The target is the disease resistance protein Pik-1 from Lamiales, possibly a single domain of it. The site is a helix with the loop and strand that follow it, plus part of a second helix.

Target sequence: MLSCEHSYKHLKLNVHGSHPAGAVVKQTMQQKIVIKVQLKCNKCRSKAMSIAAMASGVQSVQLEGDKRDQVVVIGDGVDAAGMTTLLRKKVGHASLEFVDDLKD

The binder is a nanobody, with binding loops CDR1, CDR2 and CDR3, numbered sequentially along its chain.

Starting design: DVQLVESGGGLVNPGGSLRLSCAASGRNVSSYAVGWFRQAPGKEREFVVAIGPYGATLDAVSLEGRFTISRDNAKNTVYLQINSLRPEDTAVYYCASVRPSGYGYLDDDEDYLYWGQGTLVTVSS

The predicted pose of the binder on its target:
Amino acid sequence: MLSCEHSYKHLKLNVHGSHPAGAVVKQTMQQKIVIKVQLKCNKCRSKAMSIAAMASGVQSVQLEGDKRDQVVVIGDGVDAAGMTTLLRKKVGHASLEFVDDLKD
Amino acid sequence: DVQLVESGGGLVNPGGSLRLSCAASGRNVSSYAVGWFRQAPGKEREFVVAIGPYGATLDAVSLEGRFTISRDNAKNTVYLQINSLRPEDTAVYYCASVRPSGYGYLDDDEDYLYWGQGTLVTVSS
């Protein structure tokens, strides 16, 4: 049986800047997405973060929560429902907890 | 087709730093997943750090944050910054890339299609 109690490192945010010439024509809107996943080991946590970091539009991934079971994604144009479904298929029980636009 | 060439390897004292380069040609890899892997003598190849197609990064927990990836799109080049070098970091370092379909694992070498020939890093003991 795998041990899943090891601490997990956070991912660094790496954000490409938008070009401000004509900036008000199209504004980039970052999303914050929180998916709670049944994560019982560091391997499972690594795989969940890897899936999220590979997804279209994802600029940052972190694990949060007291049990480090909330996958927190910052991105633009991210398919939150699709990501939740993929995590469910490849990692474990997953539920989409939160989606919000980061206008600030 | 993408060609990858690593450079920057060499002999270094413990506690030192190195920056490795992965120069890409053939295609622009700015929207690819790019990863660094390493293989020490007698060991299996292991994941070091990767950058996803949209900029998210993931590093191996066992390496304690000593390895940092960055991308310079103007030069079509990805870098690996290695700090606080230890003798156990001695290995051949490989960069790898793939244009993802939106699925797959950044930390799994089987998901990468294009590989460089590697650059040797030796940390004296």

All structures and outcomes here are computed predictions, and none is measured. Mutated residues always belong to the binder, and the residues they touch belong to the target. Each trial builds on the best design so far and is compared with it.

## Trial 1: position 98

Problem: CDR3's Val98 has no steady target contact. True or false: leucine in its place would boost predicted affinity.

Solution: False; predicted affinity drops sharply, and no reliable pose emerges. Contacts do not explain this, but valine may support the loop's shape. The starting design stays.

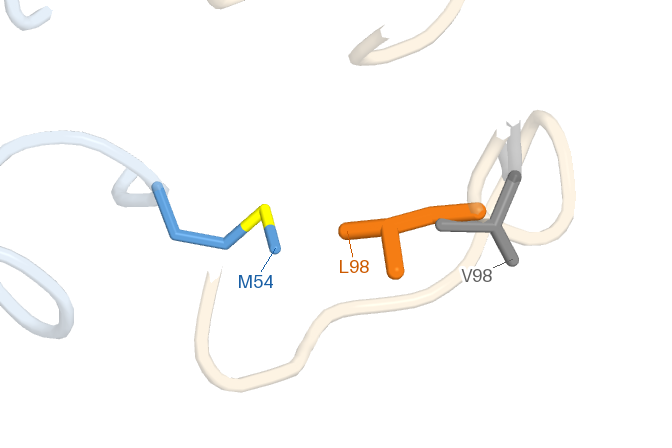
Leucine in place of Val98 near target Met54, overlaid on the earlier pose, with the old side chain gray, the new one orange and target residues blue. Throughout, dashed lines are the polar contacts of just the one model drawn; a bond that most other predictions lack is treated as absent in the text.

## Trial 2: positions 54 and 106

Problem: CDR2's Tyr54 hydrogen-bonds to Ser56 and lies against Ser56, Gly57 and Val58. CDR3's Leu106 packs against Ala53 and Met54, its backbone bonding to Ser50. Quick check on arginine in place of Tyr54 and phenylalanine in place of Leu106: gain, loss, or wash?

Solution: A large predicted loss, with no dependable pose. Arginine may cover the target loop poorly, or phenylalanine may crowd the helix. Neither is kept.

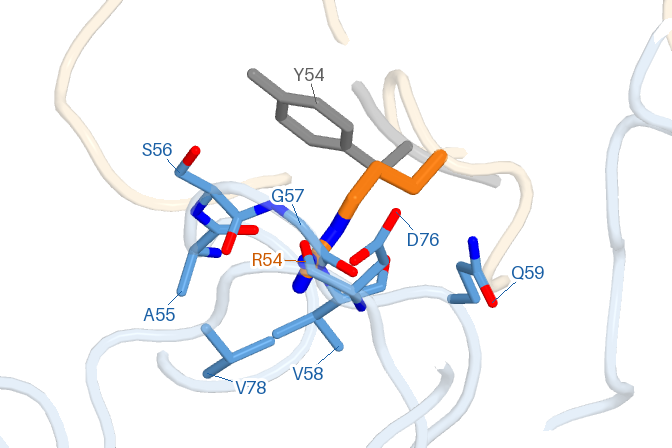
Arginine in place of Tyr54, overlaid on the earlier pose, with target Ala55 to Gln59.

## Trial 3: positions 57 and 106

Problem: CDR2's Thr57 grazes Lys12, while Leu106 rests on the target helix. With serine in place of Thr57 and tyrosine in place of Leu106, do we lose predicted affinity?

Solution: Yes, it falls steeply, and the pose is uncertain. A ring at 106 is again suspect, though not isolated. Both mutations are dropped.

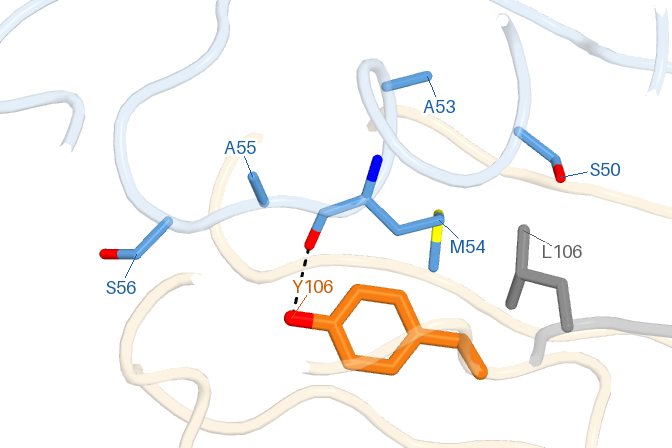
Tyrosine in place of Leu106, with target Ser50, Ala53 and Met54.

## Trial 4: positions 100 and 107

Problem: In CDR3, Pro100 packs against Met54, and Asp107 hydrogen-bonds to Ser46 and Ser50 and forms a salt bridge with Lys47. Do glutamate in place of Pro100 and asparagine in place of Asp107 weaken the predicted interaction?

Solution: Yes, it weakens, so neither is kept. The binder shifts, leaving Glu100 barely touching Met54 and Asn107 barely touching Ser46. Neutral asparagine cannot form the salt bridge, and glutamate may suit the greasy methionine poorly.

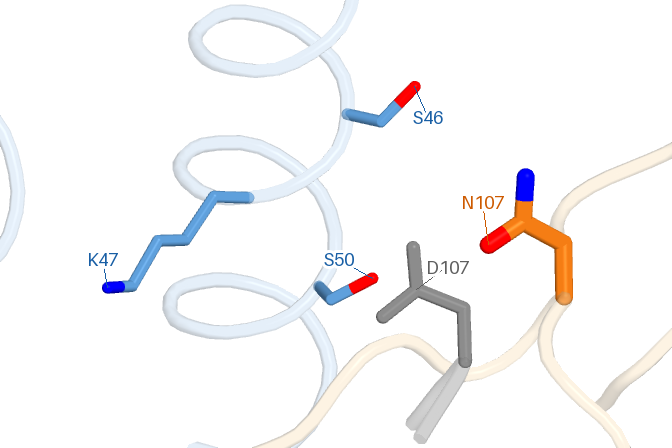
Asparagine in place of Asp107, with target Ser46, Lys47 and Ser50.

## Trial 5: positions 54 and 106

Problem: Tyr54 covers the target loop, and Leu106 bonds to Ser50 through its backbone. True or false: aspartate in place of Tyr54 and proline in place of Leu106 would boost predicted affinity.

Solution: False; predicted affinity plunges, with no reliable pose. Aspartate lacks the ring's packing surface and proline cannot donate a backbone hydrogen bond, so either could be responsible. Both are discarded.

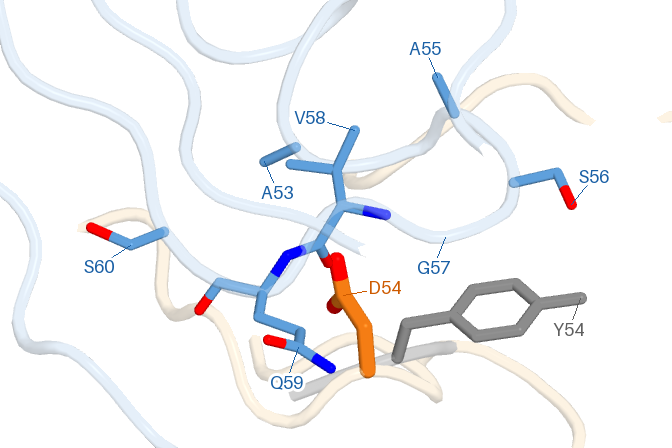
Aspartate in place of Tyr54, overlaid on the earlier pose, with target Ala55 to Ser60.

## Trial 6: positions 55 and 102

Problem: CDR2's Gly55 brushes Asn14, Val58 and Gln59, and CDR3's Gly102 brushes Leu86. Tyrosine in place of Gly55, arginine in place of Gly102: gain, loss, or wash?

Solution: A heavy predicted loss, without a trustworthy pose. Such large side chains may not fit where there were none. The starting design stands.

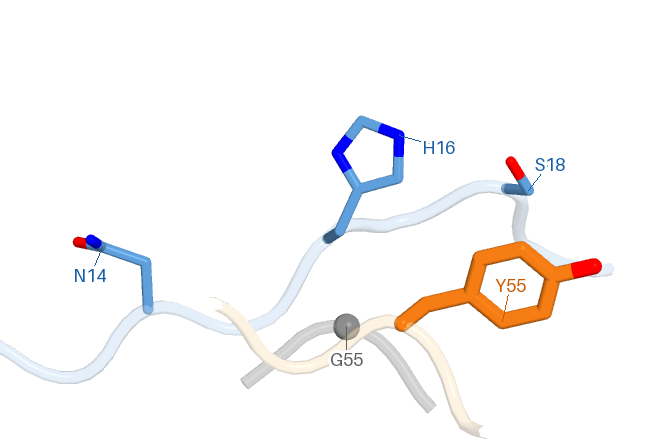
Tyrosine in place of Gly55, with target Asn14, His16 and Ser18.

## Trial 7: positions 28 and 100

Problem: CDR1's Asn28 makes no steady contact, and Pro100 leans on Met54. With threonine in place of Asn28 and alanine in place of Pro100, do we lose predicted affinity?

Solution: No, we gain it, and both mutations carry forward. Neither new residue steadily touches the target. The pose shifts: binder Tyr54 gains target Ala55, while binder Leu58 and Val61 lose contacts near the target's N-terminus. Removing proline may let CDR3 settle differently, but the credit cannot be divided.

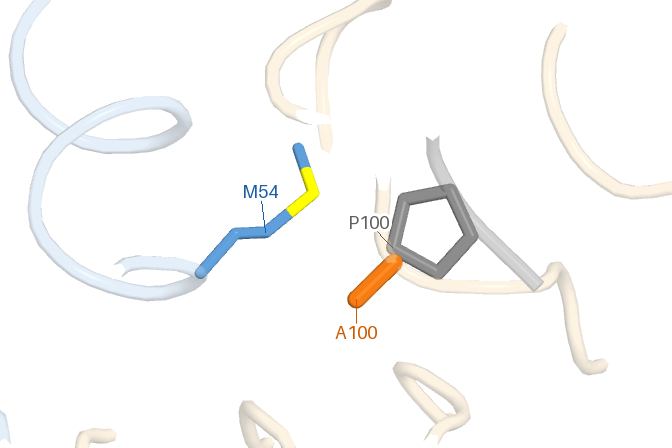
Alanine in place of Pro100 near target Met54, with the old binder overlaid on the new pose.

## Trial 8: positions 55 and 56

Problem: Gly55 skims Val58 and Gln59. Its CDR2 neighbour Ala56 nestles against Ala53, Val58, Gln59 and Ser60, bonding backbone to backbone with Gln59. Do valine in place of Gly55 and proline in place of Ala56 weaken the predicted interaction?

Solution: Yes, greatly, and no credible pose remains. Both restrict the backbone, probably distorting the turn that meets the target strand. Neither is kept.

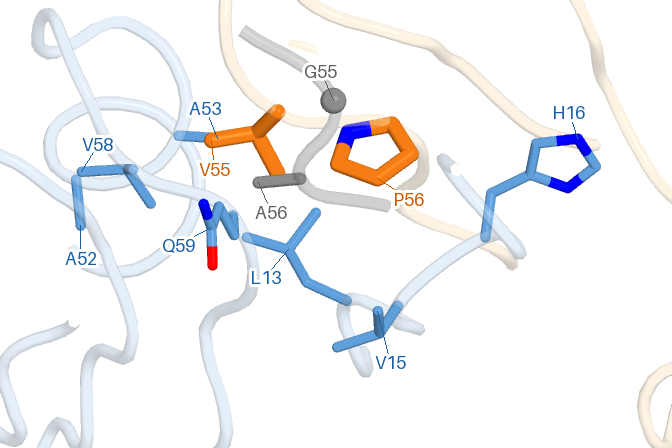
Valine in place of Gly55 and proline in place of Ala56, with target Ala53, Val58 and Gln59.

## Trial 9: position 105

Problem: CDR3's Tyr105 lies against Lys47. True or false: threonine in its place would boost predicted affinity.

Solution: False; predicted affinity goes far down, so tyrosine stays. The binder shifts, and Thr105 only grazes Ser50 and Ile51. It is probably too short to replace a ring lying along lysine's hydrocarbon stem.

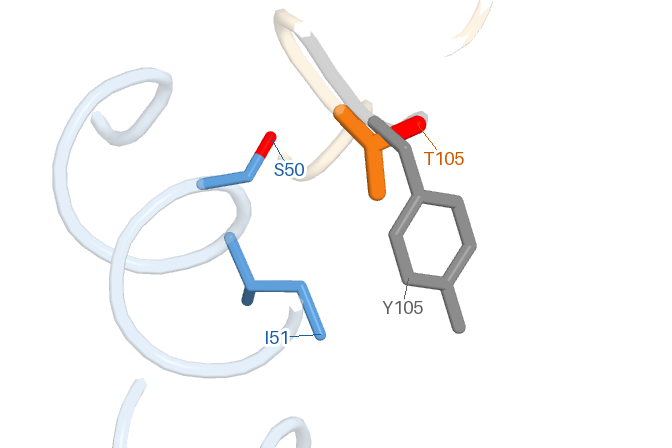
Threonine in place of Tyr105 near target Ser50 and Ile51, with the old binder overlaid on the new pose.

## Trial 10: positions 54 and 104

Problem: Tyr54 spans Ala55 to Val58 and bonds to Ser56, while CDR3's Gly104 skims Ser50 and Met54. Leucine in place of Tyr54, tryptophan in place of Gly104: gain, loss, or wash?

Solution: A large predicted loss, with the pose unresolved. Leucine's side chain cannot hydrogen-bond, and tryptophan may collide with the helix. Both are dropped.

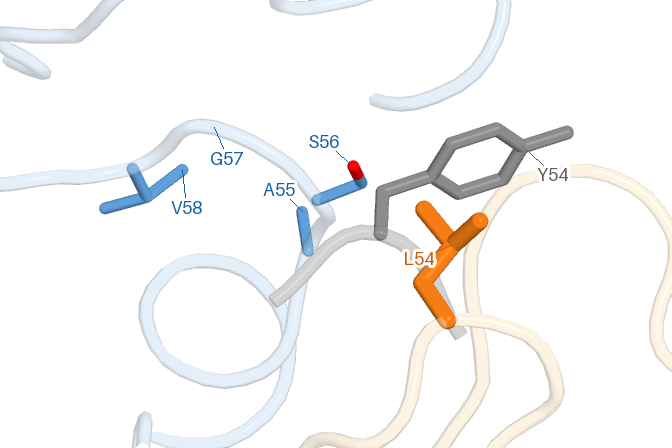
Leucine in place of Tyr54, with target Ala55 to Val58.

## Trial 11: position 58

Problem: CDR2's Leu58 packs against Met49. With isoleucine in its place, do we lose predicted affinity?

Solution: No, it holds about level. In a shifted pose, Ile58 touches Met49 and Ser50, and binder Asp107 gains a backbone bond to Ser50. This patch seems to accept either hydrophobic shape. Without a gain, leucine stays.

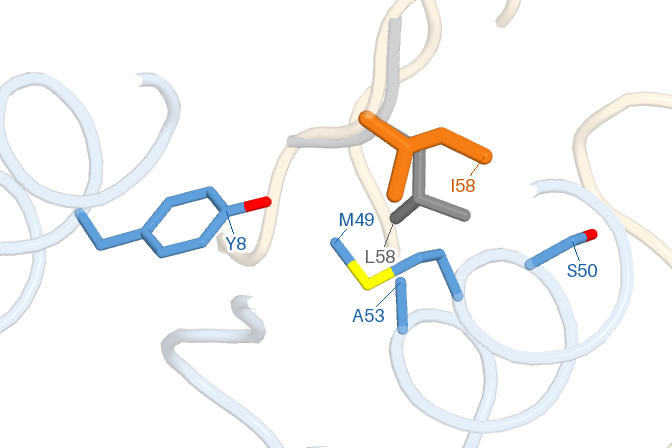
Isoleucine in place of Leu58 near target Met49, Ser50 and Ala53, with the old binder overlaid on the new pose.

## Trial 12: positions 55 and 109

Problem: Gly55 lightly touches Val58 and Gln59, and CDR3's Asp109 has no steady contact. Do alanine in place of Gly55 and asparagine in place of Asp109 weaken the predicted interaction?

Solution: Yes, severely, leaving no reliable pose. The turn may need backbone angles that only glycine adopts easily, though Asp109 could also support CDR3. Neither mutation is kept.

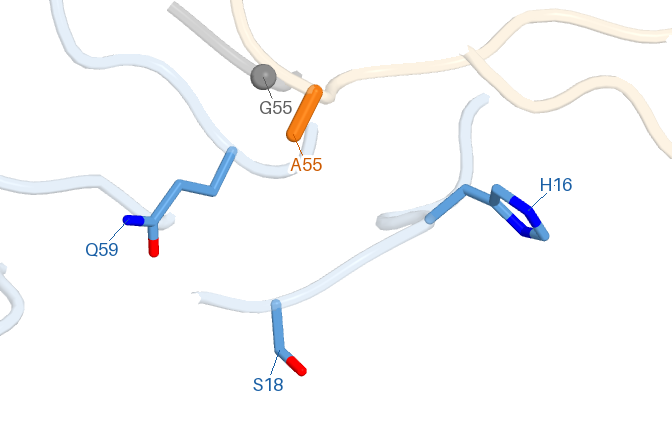
Alanine in place of Gly55, with target His16, Ser18 and Gln59.

## Trial 13: positions 52 and 105

Problem: CDR2's Gly52 grazes Ala53, and Tyr105 rests on Lys47. True or false: proline in place of Gly52 and leucine in place of Tyr105 would boost predicted affinity.

Solution: False; predicted affinity falls a long way, and the pose is uncertain. Proline may bend CDR2 out of shape, and leucine may cover the lysine less well than a ring. Both are discarded.

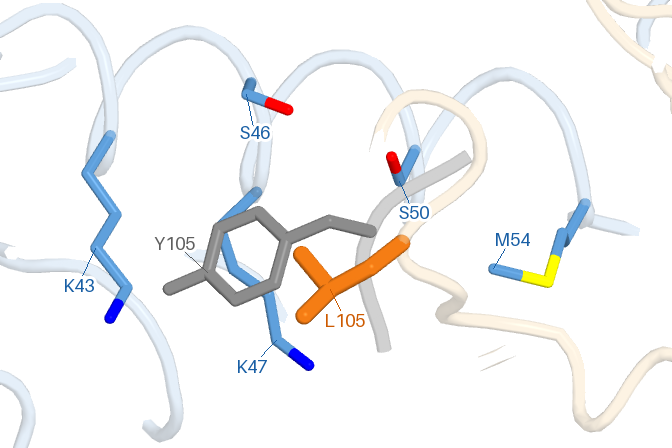
Leucine in place of Tyr105, overlaid on the earlier pose, with target Lys43, Ser46, Lys47 and Ser50.

## Trial 14: position 106

Problem: Leu106 packs against Ala53 and Met54, its backbone bonding to Ser50. Isoleucine in its place: gain, loss, or wash?

Solution: A predicted wash, so leucine stays. Ile106 keeps those partners, although the pose shifts, binder Tyr54 leaves Ala55 and binder Asp107 loses its bond to Ser46. Matching leucine's size and greasiness probably preserves the fit.

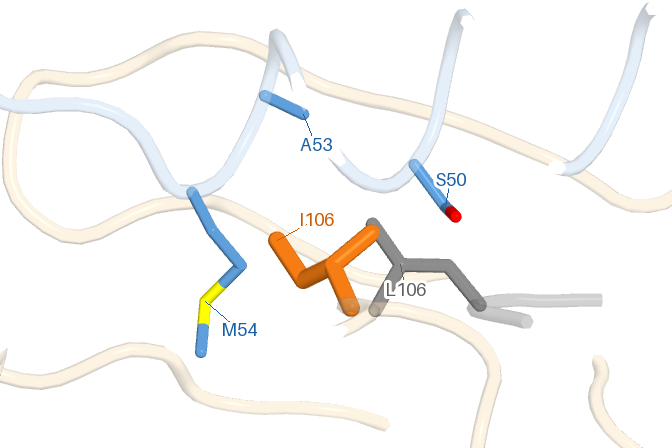
Isoleucine in place of Leu106, with target Ser50, Ala53 and Met54.

## Trial 15: positions 98 and 100

Problem: Neither Val98 nor Ala100 steadily touches the target. With glutamine in place of Val98 and proline in place of Ala100, do we lose predicted affinity?

Solution: Yes, a great deal, with no dependable pose. Restoring proline may undo the earlier gain, but the starting design held a pose with it, so suspicion falls more on losing Val98. Neither is kept.

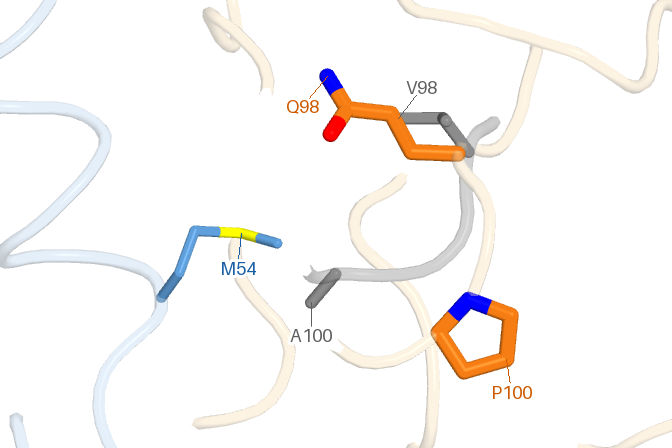
Glutamine in place of Val98 and proline in place of Ala100, with target Met54.

## Trial 16: positions 52 and 103

Problem: Gly52 brushes Ala53, and CDR3's Tyr103 packs against Lys90. Do serine in place of Gly52 and arginine in place of Tyr103 weaken the predicted interaction?

Solution: Yes, markedly, and no convincing pose appears. The target's lysines may repel arginine, or position 52 may lack room for a side chain. Both are dropped.

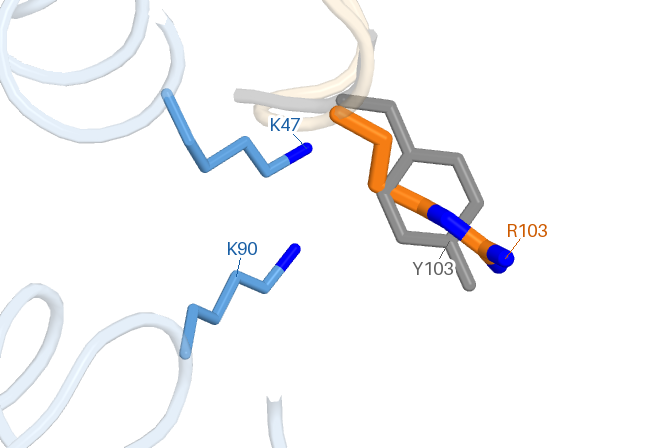
Arginine in place of Tyr103, overlaid on the earlier pose, with target Lys47 and Lys90.

## Trial 17: positions 29 and 58

Problem: CDR1's Val29 has no steady contact, and Leu58 touches Met49. True or false: isoleucine in place of each would boost predicted affinity.

Solution: True, predicted affinity goes up, and both carry forward. Ile58 reaches Met49, Ser50 and Ala53, though binder Tyr54 loses Ala55 and binder Ala56 loses its backbone bond to Gln59. Since Ile58 alone was level, Ile29 or the pairing probably matters. Ile29 has no steady target contact, so it may act through the binder's own packing.

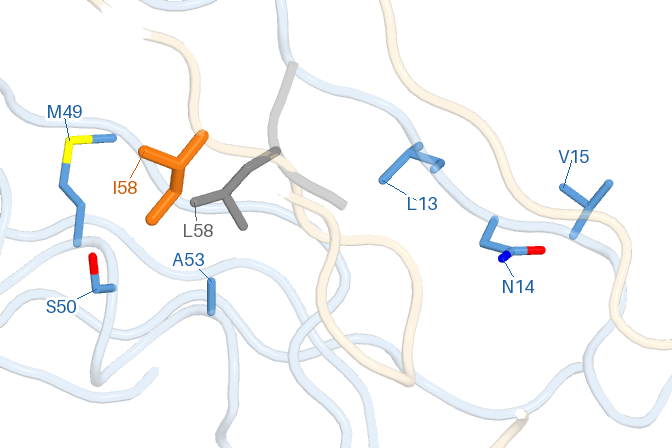
Isoleucine in place of Leu58, with target Met49, Ser50 and Ala53.

## Trial 18: positions 105 and 107

Problem: Tyr105 packs against Lys47 and Ile51, while Asp107 now only grazes Ser46 and Ser50. Aspartate in place of Tyr105, proline in place of Asp107: gain, loss, or wash?

Solution: A predicted loss, so neither is kept. In a shifted pose, Asp105 forms a salt bridge with Lys43 and hydrogen-bonds to Tyr8, Ser46 and Ser50, while Pro107 meets Leu11 and Leu13. Binder Tyr54, however, loses Ser56's hydrogen bond and its Gly57 contact. The new contacts apparently do not repay the disruption to both tyrosine sites.

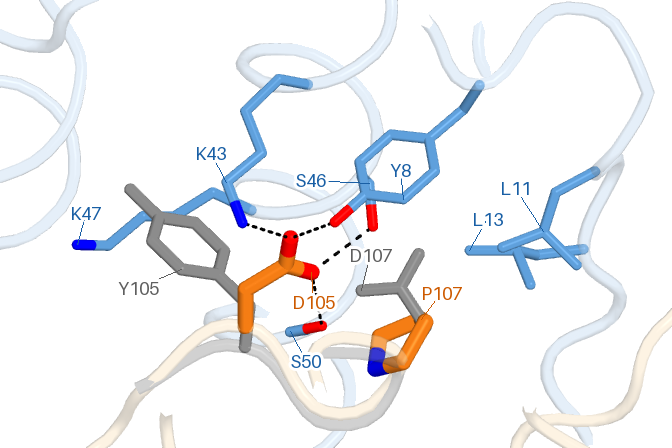
Aspartate in place of Tyr105 and proline in place of Asp107 near target Leu11, Lys43 and Ser46, with the old binder overlaid on the new pose.

## Trial 19: position 102

Problem: Gly102 lightly touches Leu86. With serine in its place, do we lose predicted affinity?

Solution: No, we gain it, and serine is kept. Ser102 only brushes Met54, but its neighbour Tyr103 gains a backbone hydrogen bond to Lys47 and packing against Ile51 and Leu86. Serine probably steadies the loop in a shape that seats this ring.

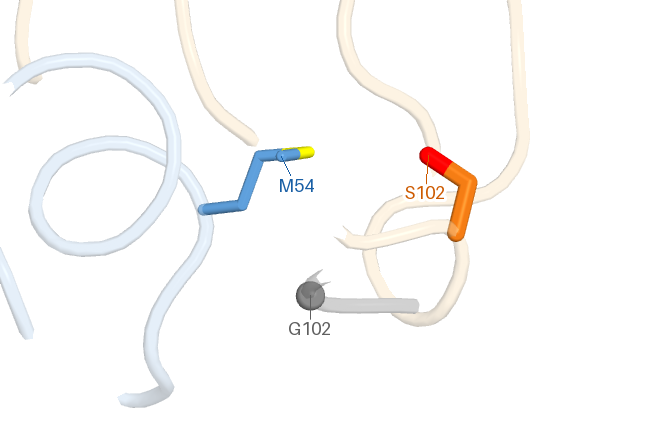
Serine in place of Gly102 near target Met54, with the old binder overlaid on the new pose.

## The final design

The overall best comes from trial 19 and carries Thr28, Ile29, Ile58, Ala100 and Ser102. Its predicted binding is far better than the starting design's, and its interface is modelled with confidence.

Final design: DVQLVESGGGLVNPGGSLRLSCAASGRTISSYAVGWFRQAPGKEREFVVAIGPYGATIDAVSLEGRFTISRDNAKNTVYLQINSLRPEDTAVYYCASVRASSYGYLDDDEDYLYWGQGTLVTVSS

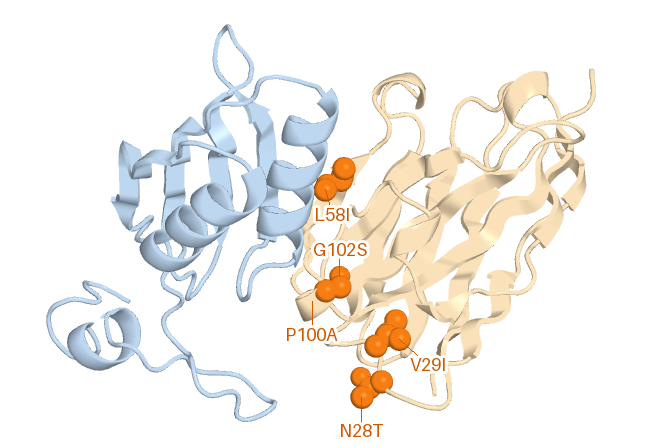
The final complex, with the target pale blue, the binder pale orange and the changed side chains as orange spheres.

## What the target wants

Along the target helix, the predictions favor CDR3 tyrosines at 103, against Ile51 and Leu86, and at 105, against Lys43, Ser46 and Lys47. They favor leucine or isoleucine at 106, against Ser50 and Met54, and retain Asp107 bonding to Ser46.

In CDR2, the favored design has Pro53 on target Met54, Tyr54 across the target loop, a small Ala56 bonding backbone to backbone with Gln59, and a hydrophobic Ile58 against Met49 and Ala53.

The predictions argue against replacing binder Val98 or Tyr105. More tentatively, because these mutations came in pairs, they disfavor replacing Tyr54 or Tyr103, giving up glycine at 52 or 55, adding bulk at 102 or 104, and putting an aromatic ring or proline at 106. They favor modest changes beside the main contacts, which probably help seat the side chains already there.